# A helical minibinder on a Lactobacillus MarR family regulator

The binder covered a patch of a MarR family transcriptional regulator from Lactobacillus where a helix ends in a short loop, beside the face of another helix. This surface mixes hydrophobic side chains with charged groups and accessible backbone.

Target sequence: MNLKKHESISELVNLASVRATYAYEQYDKLMGITQYESIILYELFTHPRLSQKELVYRSGIPKQSISKGIHNLAELGYLEISSADQDKRVKYCSLTESGLAYAREKEGEILAIEKKVIDKLGFDRAALACQILAEWSDLLSKEIANLKEKKQK

Starting binder sequence: NKELEKEGIKLWSILAKAYDYAESKGDKELVEKIEESLVEVMLNPNEKSFKKATELIEYTVKLALQ

Co-folded model of the target and the binder:
Amino acid sequence: MNLKKHESISELVNLASVRATYAYEQYDKLMGITQYESIILYELFTHPRLSQKELVYRSGIPKQSISKGIHNLAELGYLEISSADQDKRVKYCSLTESGLAYAREKEGEILAIEKKVIDKLGFDRAALACQILAEWSDLLSKEIANLKEKKQK
Amino acid sequence: NKELEKEGIKLWSILAKAYDYAESKGDKELVEKIEESLVEVMLNPNEKSFKKATELIEYTVKLALQ
């Protein structure tokens, strides 16, 4: 493999992200669920009460897609939506009992697979990779924001 | 076992209340322990996971009563 300096690294980062997304899509296809449903089930299995805004933030999935997934799962009886006591405009999502059983069926194996992958990589290596990607994202966002500011002058 | 699965769901629901309390207090360490237990009672509904869940629930209740 012929790698050019920093340009080749940027291409490898993007390729790794695309490959990870594709792997999760293959899992969802195997389980017969949409990507949006899979992500919502996964997040609410670990974080038992999340707003739509929090689901968007945590997943990085567009608001329209998350809203569709919420509606689909609610129609199936897997989600319930409730209002916050202090602000009724805020709607929280949580899994019903049947939704918990469904989430166990659909997401149980991917949780075990992820643990196995982390074990094979080594926890410290996986954690370092996450830290580096977070720093990459922060630096990239800052430089793009700087460019936006220059072009507005 | 259907009975163990039903108990796991019940413990998950109680743990979810403990999770809400821990999160509202910014107790990061307790939140992480509860998150792990939420998964454990559902995926491995057995005496070991149920005992850990019960210990977390009892600890959280004691904190809330102080």

The binder's first helix laid Trp12 against target Phe45, Pro48 and Leu100, while its Glu5 formed a salt bridge with target Arg104. From the second helix, Glu35 hydrogen-bonded to target His47, and Met42 and Leu43 rested on target Phe45.

All structures here were predicted, and outcomes came from scoring those models rather than from measurement. Each variant was compared with the parent sequence, meaning the best design up to that point.

## The target loop and its flanks

The first variant, Trp12Arg/Glu23Arg, ranked better than the starting design. Arg12 kept tryptophan's hydrogen bond to the target's Phe45 backbone and added one to the Leu44 backbone, while still touching Phe45 and Leu100 but no longer Pro48. Binder Glu23 had lacked a steady partner, whereas Arg23 formed a salt bridge with target Glu54 and hydrogen-bonded to the Arg49 backbone. Arginine's long reach and hydrogen-bond donors plausibly suited both sites, though neither swap was tested alone. Both entered the parent sequence.

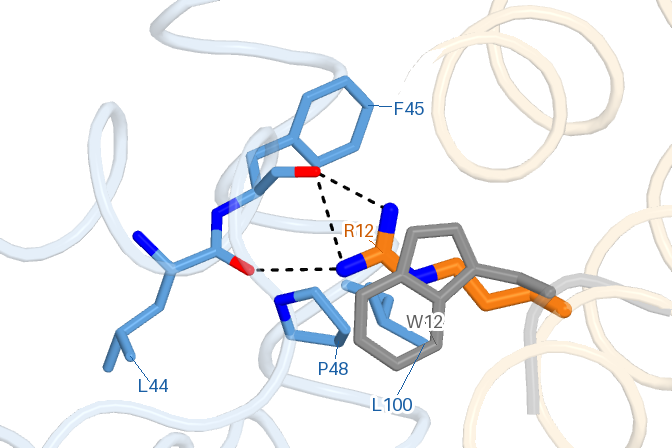
Trp12Arg beside target Leu44, Phe45, Pro48 and Leu100, with the old side chain gray, the new one orange and target residues blue. Throughout, dashed lines are the polar contacts of just the one model drawn; the discussion ignores those that don't recur across predictions.

Asp20Gln, in the first helix, scored far below the parent sequence. Aspartate had formed a salt bridge with target Arg49, and the variant could not be placed confidently on the target. Glutamine is longer and neutral, suggesting that the charge pair helped position the binder.

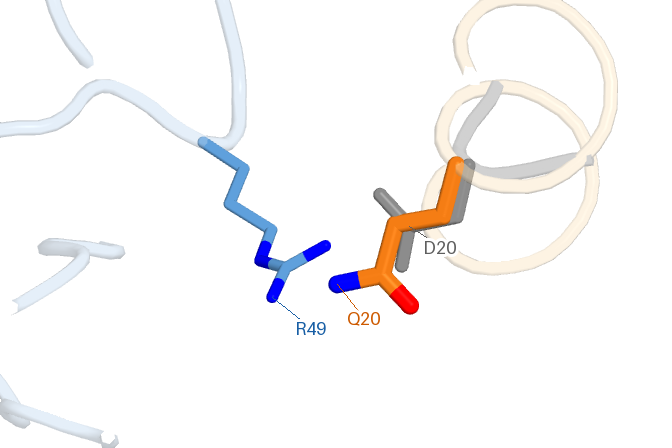
Asp20Gln near target Arg49, with the variant laid onto the parent's pose.

Arg12Glu/Asp20Met also ranked far worse, and no reliable complex emerged. Glutamate cannot donate arginine's hydrogen bonds to the target backbone, and methionine has no charge to pair with target Arg49. Either loss might have been enough.

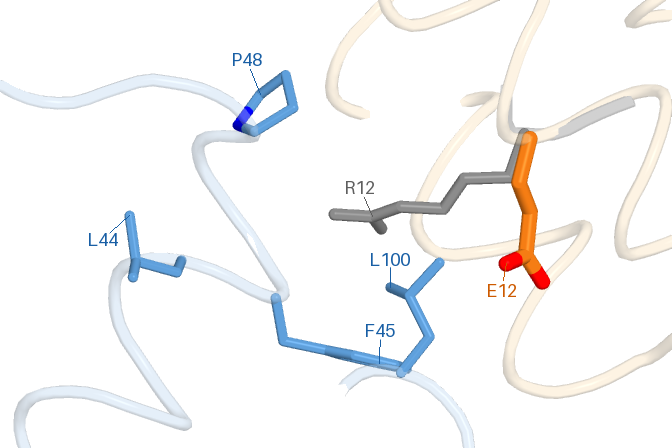
Arg12Glu overlaid on the parent's pose, with target Leu44, Phe45, Pro48 and Leu100.

Val39Tyr, in the second helix, was predicted to destabilize the complex greatly. Valine had sat against target Phe45 and Thr46, whereas tyrosine touched Leu111 instead. The ring was probably too large for valine's niche, and a new contact between binder Arg12 and target Pro48 did not compensate.

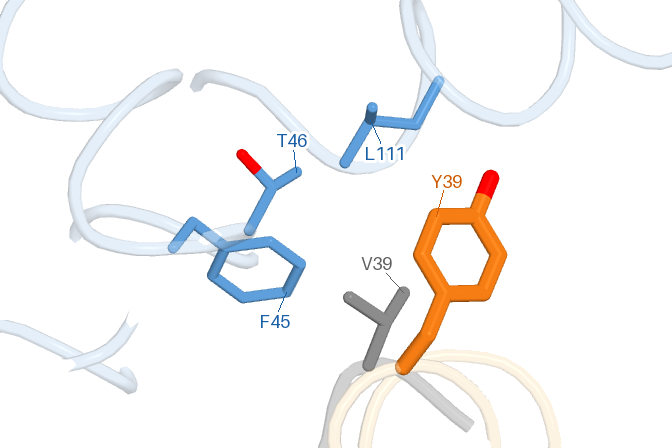
Val39Tyr with target Phe45, Thr46 and Leu111.

Ala16Trp was far inferior by the score. This first-helix alanine had only grazed target Pro48, and with tryptophan the binder's placement became uncertain. A light contact need not mean spare room, and the bulky ring likely crowded the loop.

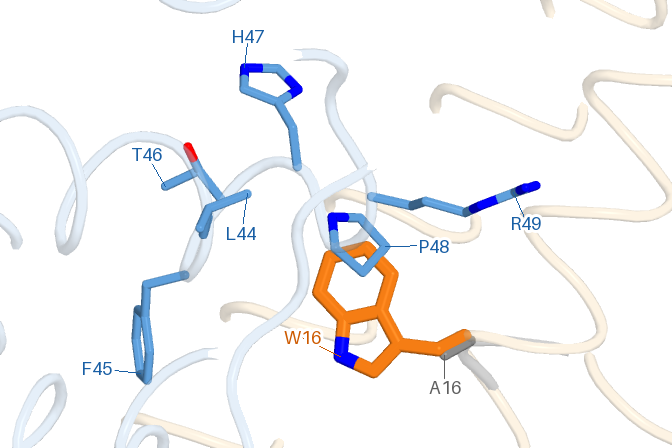
Ala16Trp superimposed on the parent's pose, beside target Leu44 through Arg49.

## Across the binder's paired helices

Glu5Asp/Leu38Met ranked about level with the parent sequence and was not kept. The shorter Asp5 still made the salt bridge to target Arg104, and Met38 lay against target Pro48 as leucine had. Both swaps preserved their chemistry and partners, consistent with the unchanged standing.

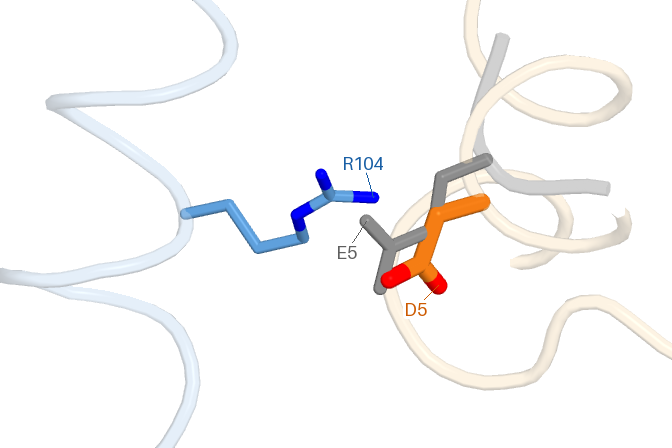
Glu5Asp next to target Arg104.

Arg12Lys/Tyr19Phe scored far below the parent sequence, with no dependable binding arrangement. Lysine retains the positive charge but lacks arginine's broad, flat tip, which may have been needed to span the backbone of target Leu44 and Phe45. Phenylalanine removed the hydroxyl from a ring that had rested on target Pro48. The two effects could not be separated.

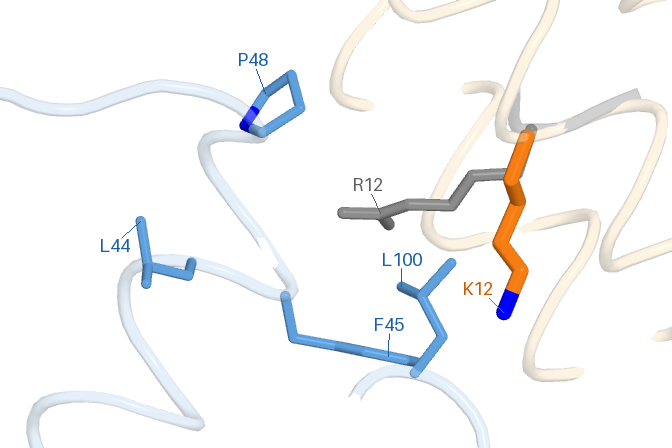
Arg12Lys laid onto the parent's pose, near target Leu44, Phe45, Pro48 and Leu100.

Asp20Thr/Leu38Val ranked far worse and left the binder without a well-defined position. Threonine removed the charge facing target Arg49, and valine shortened the side chain facing target Pro48. The earlier Asp20Gln result made the lost salt bridge a reasonable suspect, although both new residues also branch near the backbone, which helices tend to disfavor.

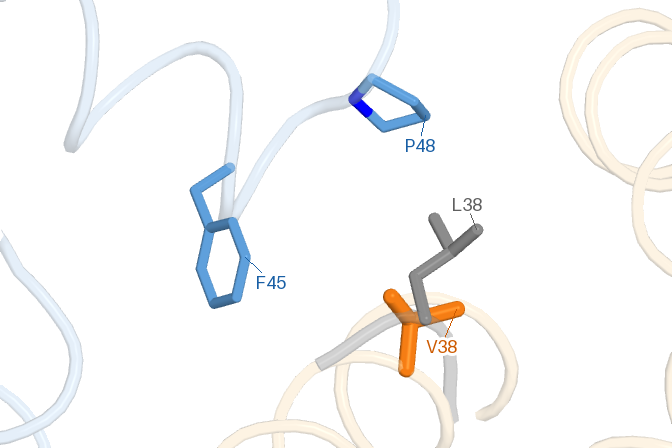
Leu38Val overlaid on the parent's pose, with target Phe45 and Pro48.

Arg12Lys/Leu43Thr was predicted to be strongly destabilizing, and the model was too uncertain to show new contacts. Lysine again replaced the arginine that bonded to the target backbone, while a small polar residue replaced the leucine covering target Phe45 and Leu111. Lysine was common to two poor variants, but each carried another swap.

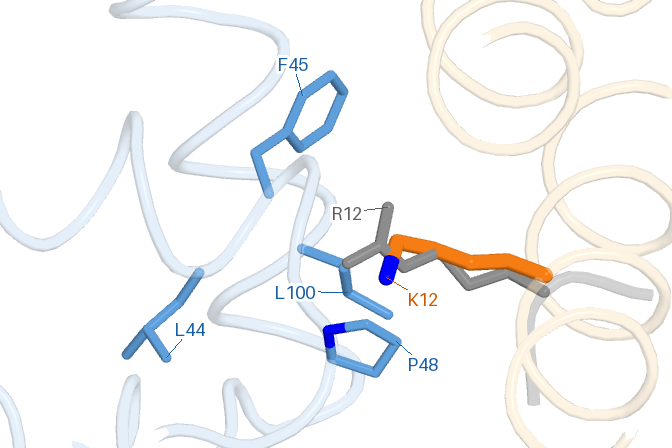
Arg12Lys with target Leu44, Phe45, Pro48 and Leu100.

By the score, Arg12Val/Tyr19Leu was far inferior. Valine's side chain cannot hydrogen-bond to target Leu44 or Phe45, and leucine lacks the aromatic face that tyrosine had offered target Pro48. Either change could explain why no convincing complex appeared.

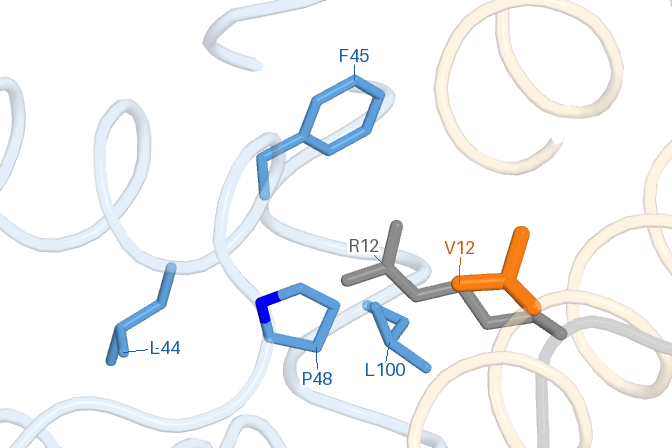
Arg12Val facing target Leu44, Phe45, Pro48 and Leu100.

Glu35Val/Met42Phe ranked far worse, again without a trustworthy placement. Valine could not supply glutamate's hydrogen bond to target His47. Rigid phenylalanine may also have fitted poorly where flexible methionine had settled among target Phe45, Leu100 and Arg104.

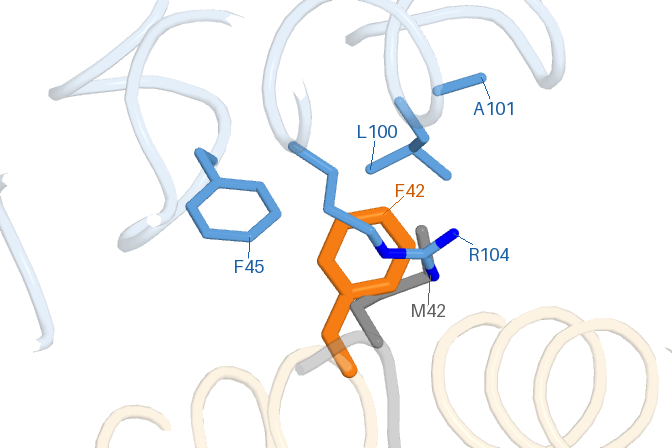
Met42Phe among target Phe45, Leu100, Ala101 and Arg104.

Arg12Tyr/Ser49Thr scored about the same as the parent sequence, which was retained. Tyr12 preserved the hydrogen bonds to the target's Leu44 and Phe45 backbone and the contact with Leu100, but leaned on Pro48 instead of Phe45. Binder position 49, in the third helix, had no steady partner before or after. Binder Tyr19 and Asp20 gained packing against the loop, while Val39 lost target Phe45. This suggested that reaching the backbone mattered more at position 12 than carrying a charge.

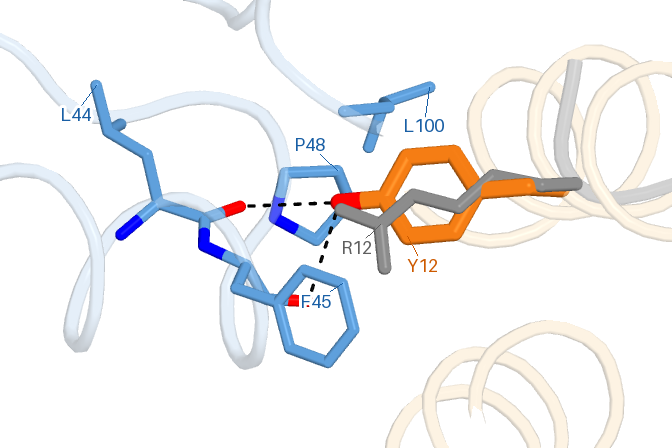
Arg12Tyr beside target Leu44, Phe45, Pro48 and Leu100.

Glu35Asp scored far below the parent sequence, and its binding geometry was unresolved. Aspartate keeps the charge but is one carbon shorter, so it may have been unable to reach target His47 as glutamate had.

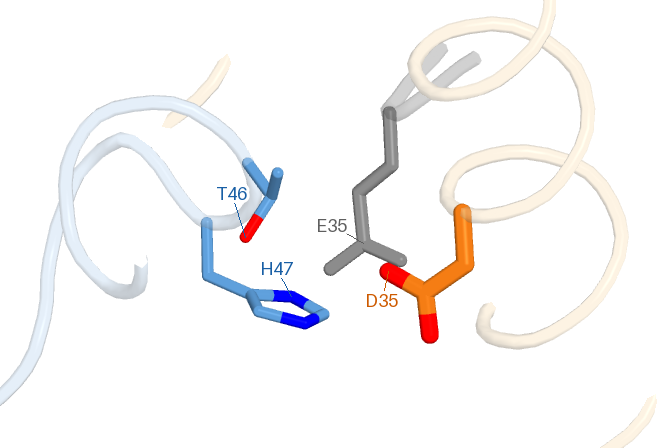
Glu35Asp near target Thr46 and His47.

## The target helix around Arg104

Glu5Trp was predicted to stabilize the complex and joined the parent sequence. Tryptophan gave up the salt bridge to target Arg104 but still lay against that residue, and it extended onto Leu100 and Ala101. Covering this nonpolar surface was probably worth more than an exposed charge pair. Nearby, binder Leu43 gained a backbone hydrogen bond to target Arg104 as Met42 stopped packing there. Binder Arg12 also lost its packing on target Phe45, and Arg23 its hydrogen bond to target Arg49.

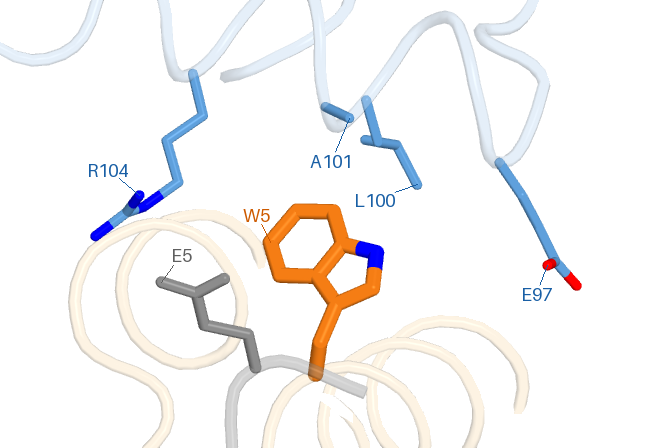
Glu5Trp with target Glu97, Leu100, Ala101 and Arg104.

Arg12Tyr/Leu43Glu ranked far worse than this new parent sequence. Tyr12 again maintained the bonds to the target backbone and added contact with Pro48. Glu43 kept the backbone hydrogen bond to target Arg104 but lost leucine's contact with Gly108. Since Tyr12 had been tolerated earlier, a charge at the formerly hydrophobic position 43 was the likelier cause, though it was not isolated.

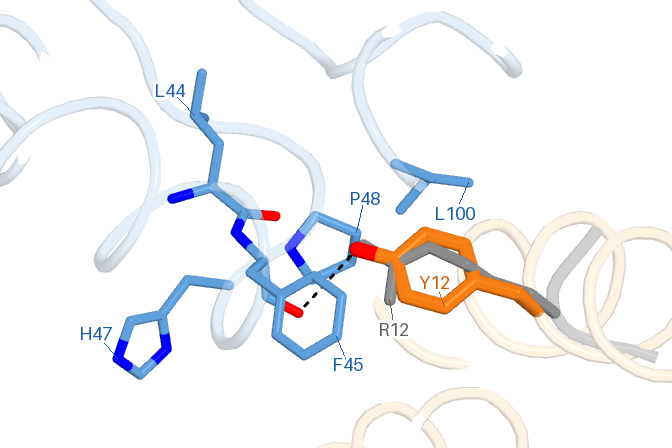
Arg12Tyr with target Leu44, Phe45, His47, Pro48 and Leu100.

## Beside target Pro48

Leu38Asp was far inferior by the score. Aspartate still touched target Pro48, but neighboring binder Val39 lost target Phe45, and added contacts from binder Asp20 and Arg23 to target Arg49 did not make up the difference. Pressing a carboxylate against a nonpolar ring likely cost it favorable interactions with water.

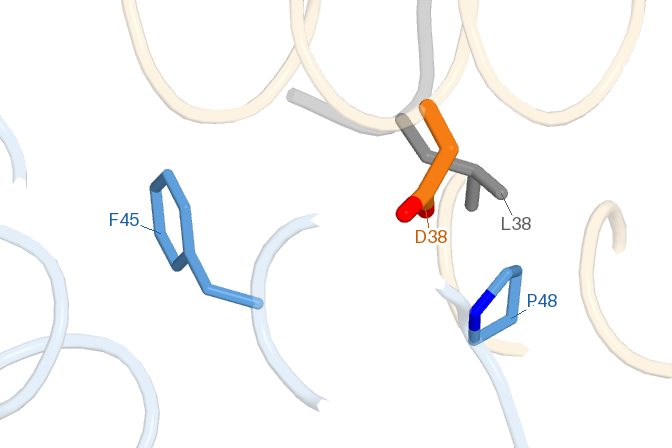
Leu38Asp beside target Phe45 and Pro48.

Leu11Tyr/Leu38Ala scored above the parent sequence, and both swaps were kept. Position 11 had no steady target contact with either side chain, and Ala38 only brushed target Pro48, where leucine had packed. Meanwhile, binder Arg12 gained contact with that proline, and Tyr19 and Asp20 settled against target Arg49. A smaller residue may have let the first helix approach the loop, but the contacts did not establish which swap helped.

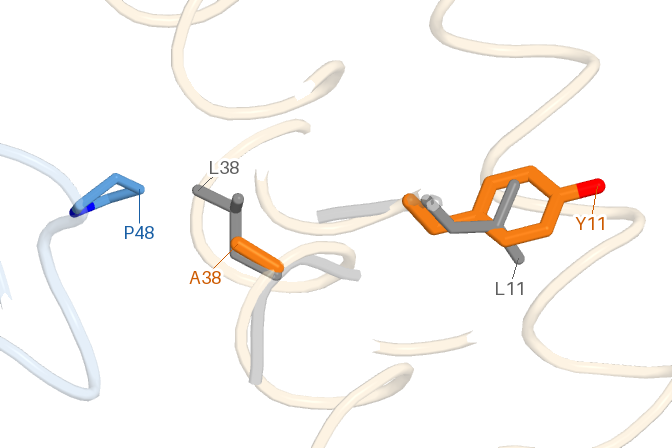
Leu38Ala and Leu11Tyr with target Pro48.

## The whole interface

That last variant was the best overall. It carried Glu5Trp/Leu11Tyr/Trp12Arg/Glu23Arg/Leu38Ala, ranked far better than the start and had a confidently predicted interface.

Final binder sequence: NKELWKEGIKYRSILAKAYDYARSKGDKELVEKIEESAVEVMLNPNEKSFKKATELIEYTVKLALQ

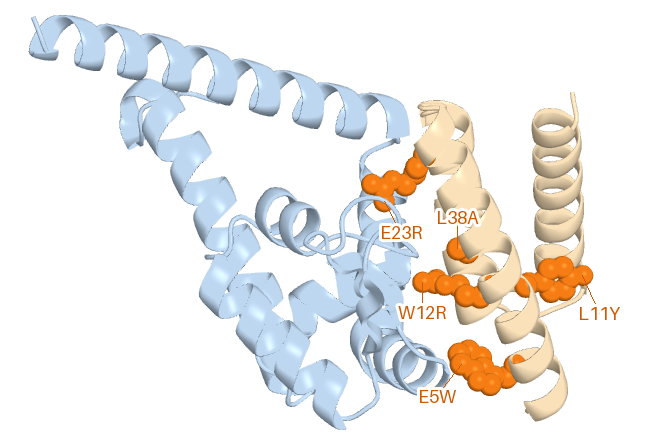
The final complex, with the target pale blue, the binder pale orange and side chains that differ from the start as orange spheres.

Around the target loop, the predictions favored polar side chains of the right length. Binder position 12 called for hydrogen bonds to the target's Leu44 and Phe45 backbone, which arginine or tyrosine supplied. Binder Asp20 paired with target Arg49, Arg23 with target Glu54, and Glu35 with target His47. On the adjoining nonpolar surface, the models favored tryptophan at binder position 5, alongside the retained hydrophobic Ile9, Val39, Met42 and Leu43, with Tyr19 covering target Pro48.

The predictions argued against bulky rings at binder positions 16 and 39, against removing the charge at 20 or shortening the side chain at 35, and against an acid at 38 and probably at 43. Position 38 accommodated leucine, methionine or alanine, with alanine appearing alongside Tyr11 in the highest-ranked design.